A protein surface that mixes charged, polar and hydrophobic groups poses a difficult chemical problem: a binder must cover the greasy patches while replacing the water it strips from everything else. The site considered here was such a surface, formed by helices and loops of an XRE-family DNA-binding transcriptional regulator from Anaerobium acetethylicum. The binder was an antibody Fv, numbered sequentially along each chain rather than by an antibody scheme. All structures and binding effects were model predictions, and experiments might show otherwise.

Target sequence: MISYAPFWATLKEKNISTYQLVTEYHISRSLIDKLKHDKGLTTSTLNELCKILHCQLNGIAEYIEDKE

Starting design: VH: QVQLVQSGAEVKKPGSSVKVSCKASGGSISDGGVSWVRQAPGQGLEWMGWILLDLGLTNYAQKFQGRVIITADESSNTAYMELNSLKSEDTAVYYCAKIKNVEDPDSDFSETFLLDIWGQGTMVTVSS VL: DIVLTQTPLSLPVSLGDQASISCRSSQSLESELYPTSLHWYLQKPGQSPKLLIYKISDRFSGVPDRFSGSGSGTDFTLKISRVEAEDLGVYFCSQEGRGYTLTFGAGTKLELK

Backbone model:
Amino acid sequence: MISYAPFWATLKEKNISTYQLVTEYHISRSLIDKLKHDKGLTTSTLNELCKILHCQLNGIAEYIEDKE
Amino acid sequence: QVQLVQSGAEVKKPGSSVKVSCKASGGSISDGGVSWVRQAPGQGLEWMGWILLDLGLTNYAQKFQGRVIITADESSNTAYMELNSLKSEDTAVYYCAKIKNVEDPDSDFSETFLLDIWGQGTMVTVSS
Amino acid sequence: DIVLTQTPLSLPVSLGDQASISCRSSQSLESELYPTSLHWYLQKPGQSPKLLIYKISDRFSGVPDRFSGSGSGTDFTLKISRVEAEDLGVYFCSQEGRGYTLTFGAGTKLELK
Repeated sequence: MISYAPFWATLKEKNISTYQLVTEYHISRSLIDKLKHDKGLTTSTLNELCKILHCQLNGIAEYIEDKE
Repeated sequence: QVQLVQSGAEVKKPGSSVKVSCKASGGSISDGGVSWVRQAPGQGLEWMGWILLDLGLTNYAQKFQGRVIITADESSNTAYMELNSLKSEDTAVYYCAKIKNVEDPDSDFSETFLLDIWGQGTMVTVSS
Repeated sequence: DIVLTQTPLSLPVSLGDQASISCRSSQSLESELYPTSLHWYLQKPGQSPKLLIYKISDRFSGVPDRFSGSGSGTDFTLKISRVEAEDLGVYFCSQEGRGYTLTFGAGTKLELK
């Protein structure tokens, strides 16, 4: 599975709040929900998130091998 | 049907504050949130700010930053707008409007805030 | 800050006329990521505003097809093919900026000659 746990860690490291995501970066509530629930994102969206957070792709997402 | 009913007209002196209420029926104020817009006599529409209850967020127009406070009480299904340090230029009709969110299924960034249901307006007159 | 400039400010018409109202933004509203959030509202005398058209050209529920919206970039137009008495009032364009901030044009008053 693809996890967005790195995205949330990057926000914490850079001291970026949900208020800033919505008001400064115009992030939608739908996108926030997708990031919270590890739902699929387009590569275009990943590119934009890297720009916003000034990070590489590994600051947004990671592959986690599925298990039960 | 969602309806928004606002508190009655108010007459205020300069330097005082006003708090206008906006009660929803037929739907929840948590669905999409509430925006506030004012209109001075004979003038156009001026956005003041919004509240999104599901995220616990507010945003204000720069002109009103520091003077306006938008709150909501989910239990009474009511939003409030308080405007402080009133001046004669604040004489206006104040509207609340329900925010309708419209998503584009083809984009992760596509969300639009529409003001589809409006309250009847509350006249606030500031006179010395 | 984006400024919306509406022209004309007053538009006298006869019933049955075609009417055309312009809204010009100070910056392009086009985006590869975000929809163009340019909307039109009508405020009839003594009433609250009502949503007519959203995202440039989409008619809101219950809006007659004599209303149409068009435009791109900085230039947007609302047209009424045949003005009826119920169409009289003030038309506002609006846009949604970053952080979901709203801006309105100054309005165009559609009135009888």

At the start, heavy CDR-H2 lay against target Thr18, Tyr19, Val22, Thr23 and Arg29. CDR-H3 reached from the loop around target Ser28 across to Lys34, Thr45 and Glu48, while the light chain gathered mainly around target His26. Each variant was made from, and compared with, the best design so far, called the template.

The binder was first modified through light G97L, and its predicted affinity for the target fell. Light Gly97, in CDR-L3, had hydrogen-bonded through its backbone to target His26. The leucine variant could not be placed reliably, so its contacts were unknown. Glycine permits backbone shapes that other residues resist, and the loop may have needed that freedom.

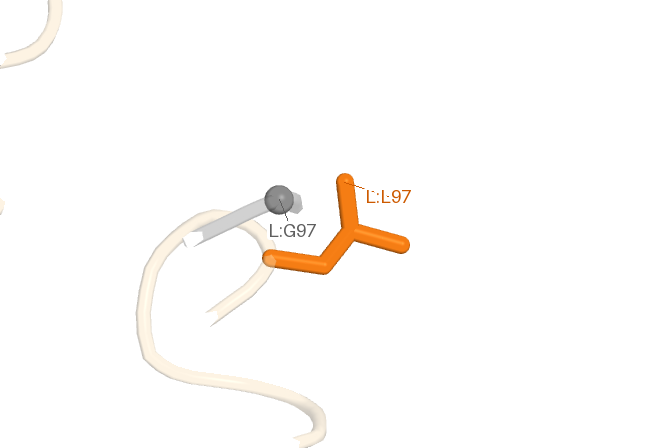
Light G97L, with no target residue near enough to draw; close-ups show the old side chain in gray, the new one in orange and target residues in blue. Only one of the repeated predictions is pictured each time, with dashes for its possible hydrogen bonds; the description keeps to bonds found in a majority of the models.

In the double mutant heavy D54F with heavy N59I, predicted binding was greatly diminished. Within CDR-H2, Asp54 had formed a salt bridge with target Arg29, and Asn59 had rested against target Thr23. No dependable bound structure emerged. Both mutations exchanged polar groups for hydrophobic ones, and the lost charge pair was a plausible cost, but this variant alone could not divide the blame.

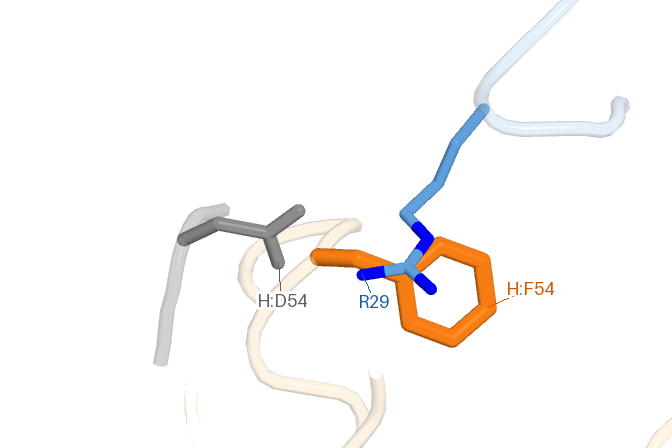
Heavy D54F beside target Arg29, with the variant laid onto the template's pose.

The heavy N59W variant was predicted to be a far weaker binder than the template. A bulky indole replaced the small amide that had touched target Thr23, and the binding arrangement became uncertain. Crowding against the target helix was a reasonable inference, though there were no trustworthy new contacts to confirm it.

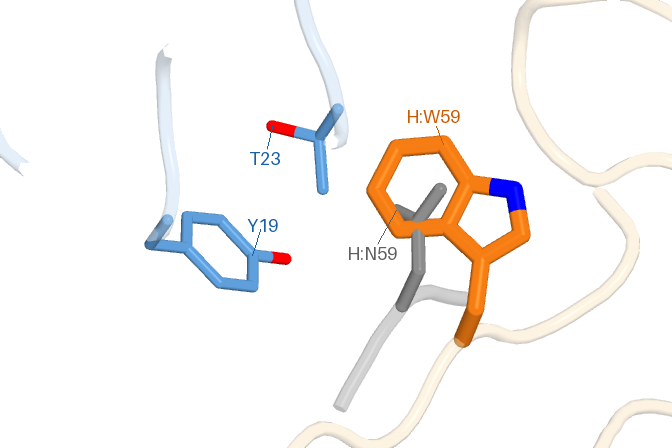
Heavy N59W with target Tyr19 and Thr23.

With light Y100N, the computed affinity dropped. The ring of light Tyr100, in CDR-L3, had lain against target Val22 and His26. The mutant yielded no convincing complex, but asparagine is shorter and more polar than tyrosine and probably could not supply the same broad packing surface.

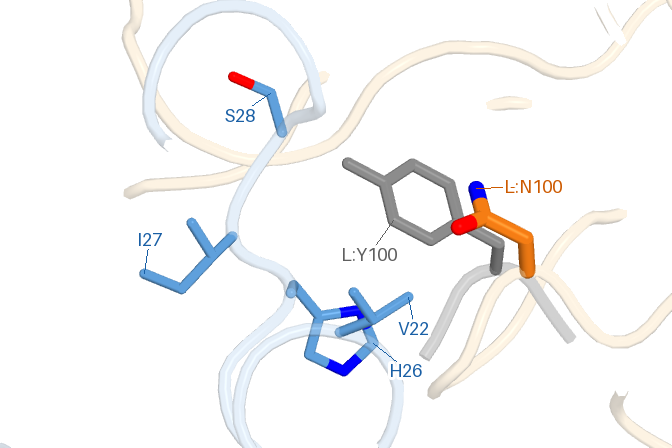
Light Y100N with target Val22, His26, Ile27 and Ser28.

A mutant combining heavy T58F and heavy D108Y showed diminished binding in the prediction. Heavy Thr58, in CDR-H2, had only grazed target Tyr19. Heavy Asp108, in CDR-H3, had been deeply engaged with the target: it formed a salt bridge with Lys34, leaned on Leu41 and Thr45, and hydrogen-bonded to Thr45, to the Thr42 backbone and, through its own backbone, to Ser28. The variant's placement was unresolved. Disruption of this polar network was a likely cause, although neither mutation was tested alone.

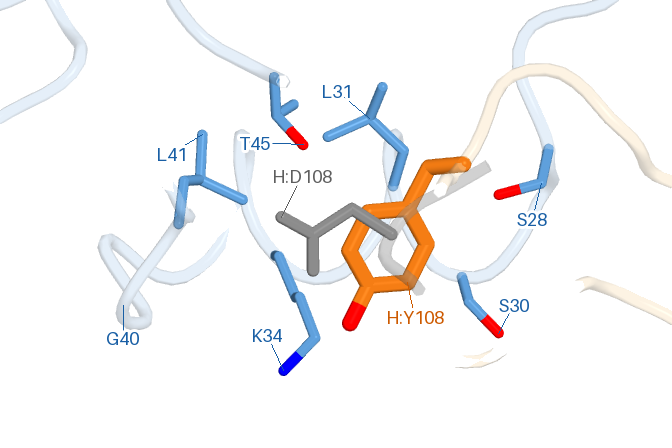
Heavy D108Y among target residues including Ser28, Lys34, Leu41 and Thr45.

The heavy N59S variant was a weaker predicted binder than the template. Serine kept the position polar but shortened it, and whether it still reached target Thr23 could not be told from the uncertain structure. Since tryptophan had also lost ground, the position seemed to suit the particular size and amide chemistry of asparagine.

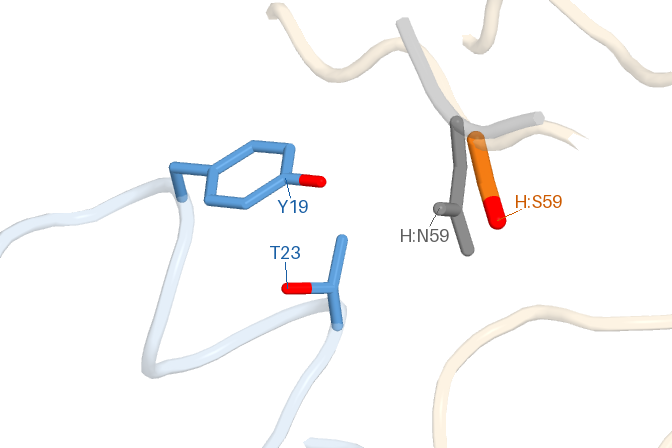
Heavy N59S near target Tyr19 and Thr23, superimposed on the template's pose.

When heavy D54F was introduced alone, modelled affinity fell. No reliable geometry was obtained, but a neutral ring cannot keep a salt bridge with target Arg29, and any stacking on the arginine apparently failed to compensate. The loss was smaller than in the earlier double mutant, suggesting that heavy N59I had added harm there.

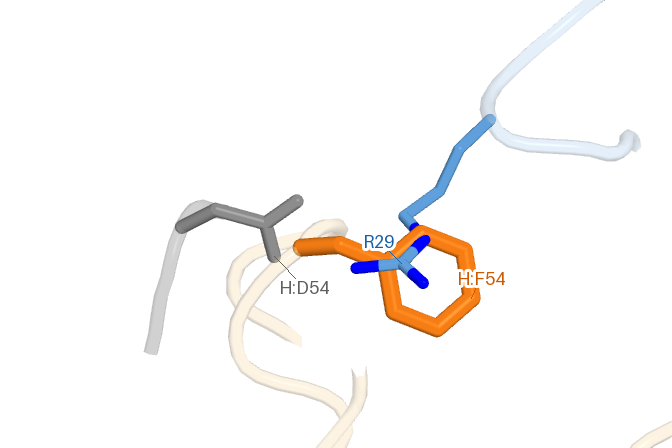
Heavy D54F and target Arg29, with the variant overlaid on the template's pose.

In mutant light Y100M, predicted binding was diminished. The complex was too uncertain to show whether methionine still covered target Val22 and His26. With both a polar and a flexible hydrophobic replacement falling short, the flat ring of tyrosine, perhaps with its hydroxyl, seemed to matter.

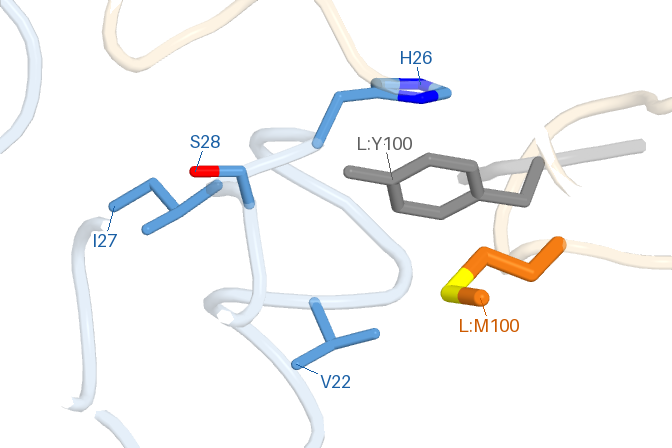
Light Y100M with target Val22, His26, Ile27 and Ser28.

The heavy D108E variant was predicted to be a stronger binder than the template. Glutamate retained the salt bridge with target Lys34 and the hydrogen bonds to Ser28, Thr45 and the Thr42 backbone. It added a hydrogen bond to the side chain of target Thr42 and extended its packing to Lys34 and Thr42. Elsewhere, light Arg98 came against target Glu24. The extra methylene apparently let the same charge reach its partners better. This variant became the template.

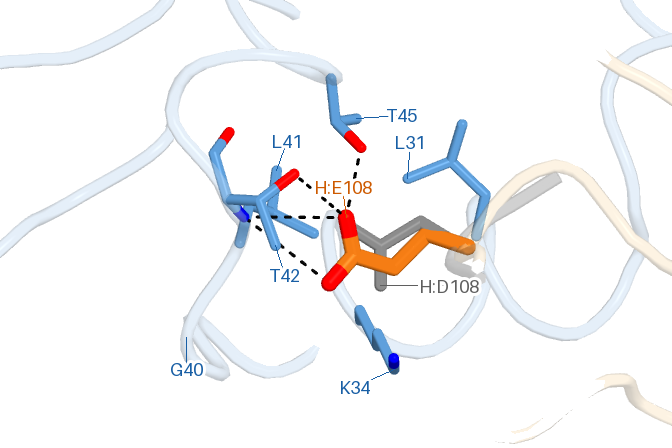
Heavy D108E with target Leu31, Lys34, Gly40, Leu41, Thr42 and Thr45.

The binder was next modified through heavy E111D, and its predicted affinity rose. In CDR-H3, Glu111 had rested on target Ser28 and hydrogen-bonded to the backbone of Arg29 and Ser30. Aspartate kept those bonds, shifted its packing to target Ser30 and bonded to that side chain too, suggesting that the shorter acid fitted more closely. Elsewhere, heavy Asn59 traded contact with target Thr23 for a hydrogen bond to Tyr19, light Arg98 moved from target Glu24 to His26, heavy Phe109 reached target Leu49, and heavy Leu55 left target Arg29. The mutation was carried forward.

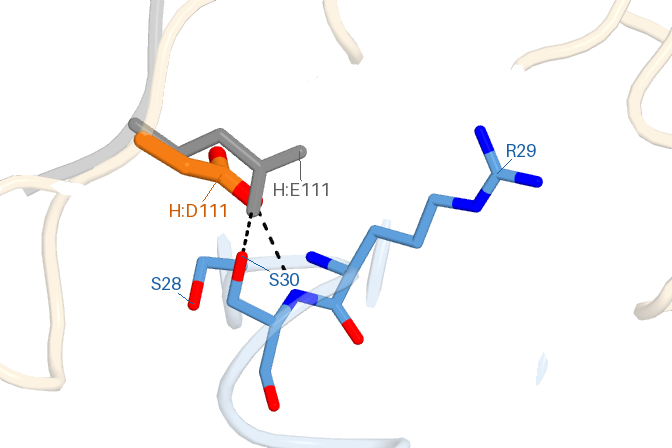
Heavy E111D with target Ser28, Arg29 and Ser30.

In the double mutant heavy G32Y with heavy F109N, computed binding was enhanced. Tyr32, in CDR-H1, simply kept the backbone hydrogen bond that glycine had made to target Arg29. Phe109, in CDR-H3, had covered target Ile27, Leu31, Thr45, Glu48, Leu49 and Ile52; of these, asparagine touched only Leu31, but it hydrogen-bonded to the target backbone at His26 and Ser28. Heavy Glu108 lost its salt bridge with target Lys34, and light Tyr34 let go of target His26. Satisfying backbone groups may have outweighed these losses, though neither mutation could be credited separately. Both entered the template.

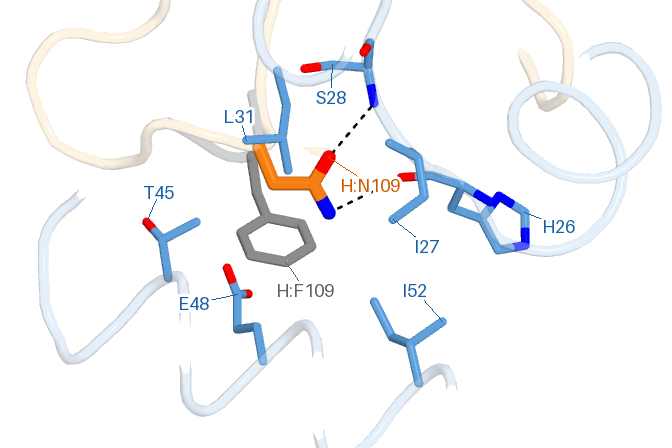
Heavy F109N among target residues including His26, Ser28, Leu31 and Ile52.

The heavy D111V variant was a far weaker predicted binder than the template. Aspartate had lain against target Ser28 and Ser30, bonding to the Ser30 hydroxyl and the backbone of Arg29 and Ser30. No credible complex was found, but a valine side chain cannot accept hydrogen bonds and probably left those groups without a partner.

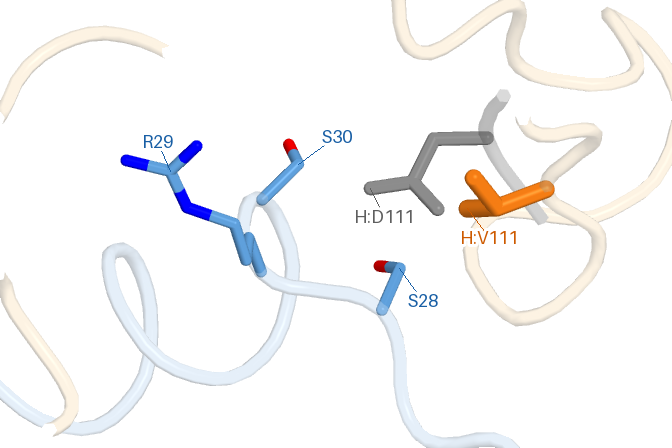
Heavy D111V with target Ser28, Arg29 and Ser30.

With heavy D54E and light G99I together, modelled affinity fell sharply. Heavy Glu54 kept the salt bridge with target Arg29 but lacked the backbone hydrogen bond that aspartate made to target Lys36 in the template. In CDR-L3, Gly99 had only brushed target Val22 and Thr23, whereas isoleucine pressed against Thr23. Hydrogen bonds from heavy Asn59 to target Tyr19 and from heavy Asp111 to the target Arg29 backbone disappeared, and heavy Asn101 switched from target Ser30 to Arg29. The added bulk may have nudged the interface out of register.

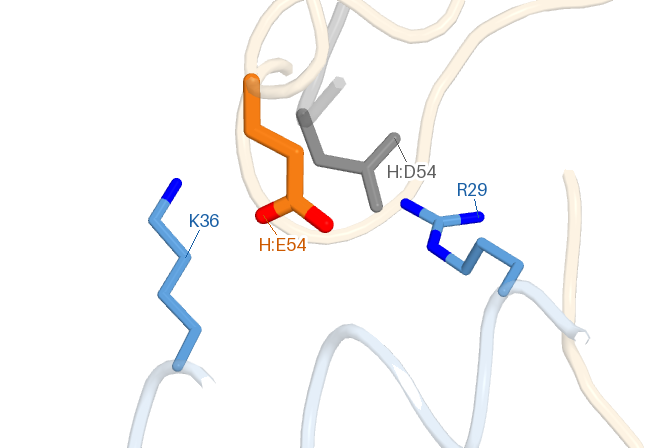
Heavy D54E with target Arg29 and Lys36.

In mutant heavy L52F, predicted binding was diminished. Leucine and phenylalanine at this CDR-H2 position both lay against target Arg29, but the surroundings changed. Heavy Tyr32 and Phe113 lost their contacts with that arginine, and heavy Asn101 leaned on it instead of bonding to target Ser30. Light Tyr34 regained contact with target His26. The larger ring probably crowded its neighbours around the arginine.

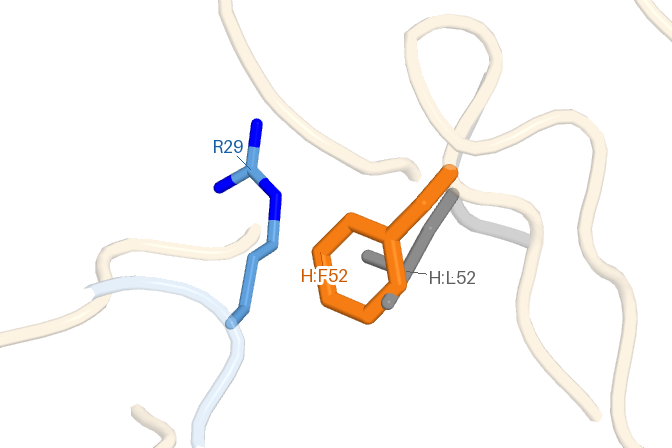
Heavy L52F beside target Arg29.

The heavy L114I variant was about the same as the template in predicted binding. Neither isomer at this CDR-H3 position touched the target consistently, which fitted the neutral result. Heavy Glu108 lost its backbone bond to target Ser28, perhaps offset by heavy Asn101 bonding to target Arg29 and light Tyr34 touching target His26. The mutation was not kept.

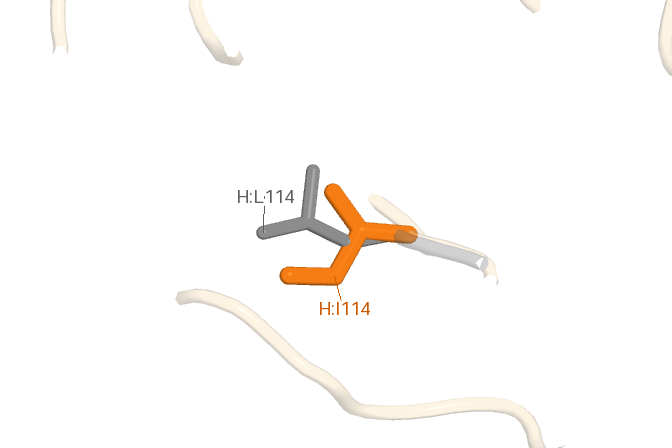
Heavy L114I, with no target residue close enough to draw.

When the binder was modified through heavy D54E alone, its computed affinity fell. Again the salt bridge with target Arg29 survived while the backbone bond to target Lys36 vanished, and here light Arg98 also released target His26. Charge alone was apparently insufficient without the right length. The milder loss suggested that light G99I had contributed to the double mutant's decline.

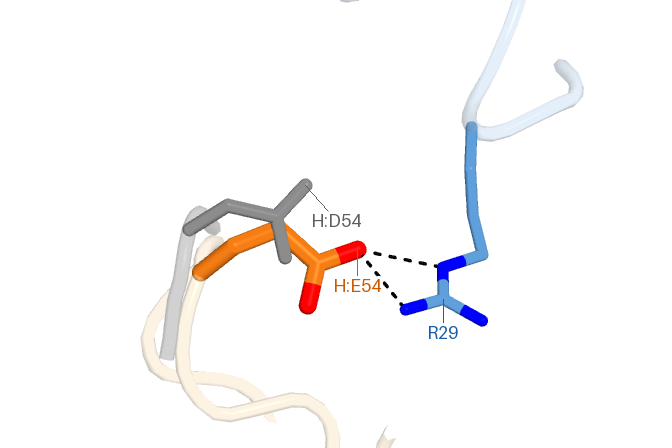
Heavy D54E beside target Arg29.

The best design carried heavy G32Y, D108E, F109N and E111D. It was predicted to bind far better than the start, with moderate confidence in the modelled interface.

Final design: VH: QVQLVQSGAEVKKPGSSVKVSCKASGGSISDYGVSWVRQAPGQGLEWMGWILLDLGLTNYAQKFQGRVIITADESSNTAYMELNSLKSEDTAVYYCAKIKNVEDPDSENSDTFLLDIWGQGTMVTVSS VL: DIVLTQTPLSLPVSLGDQASISCRSSQSLESELYPTSLHWYLQKPGQSPKLLIYKISDRFSGVPDRFSGSGSGTDFTLKISRVEAEDLGVYFCSQEGRGYTLTFGAGTKLELK

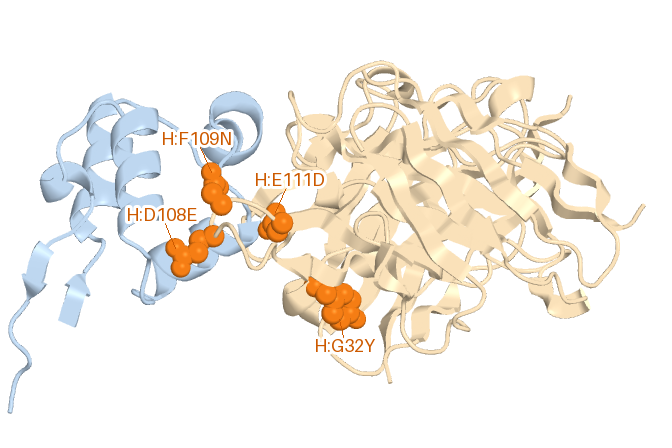
The final complex, with the target pale blue, the binder pale orange and side chains that differ from the start as orange spheres.

Overall, the predictions favored precisely placed polar groups in CDR-H3: the longer acid, glutamate, at heavy 108 to reach target Thr42 and Thr45, and the shorter aspartate at heavy 111 to meet target Ser30 and the adjoining backbone. Heavy Asn109, bonded to the target backbone, was favored in combination with heavy Tyr32. Around target Arg29, they preferred aspartate at heavy 54 and leucine at heavy 52, while target Tyr19 and Val22 were best served by heavy Asn59 and the ring of light Tyr100, respectively. They argued against replacing the interface acids with hydrophobic residues, lengthening heavy Asp54, enlarging heavy Leu52, resizing heavy Asn59, or adding bulk at light Gly97 and probably light Gly99.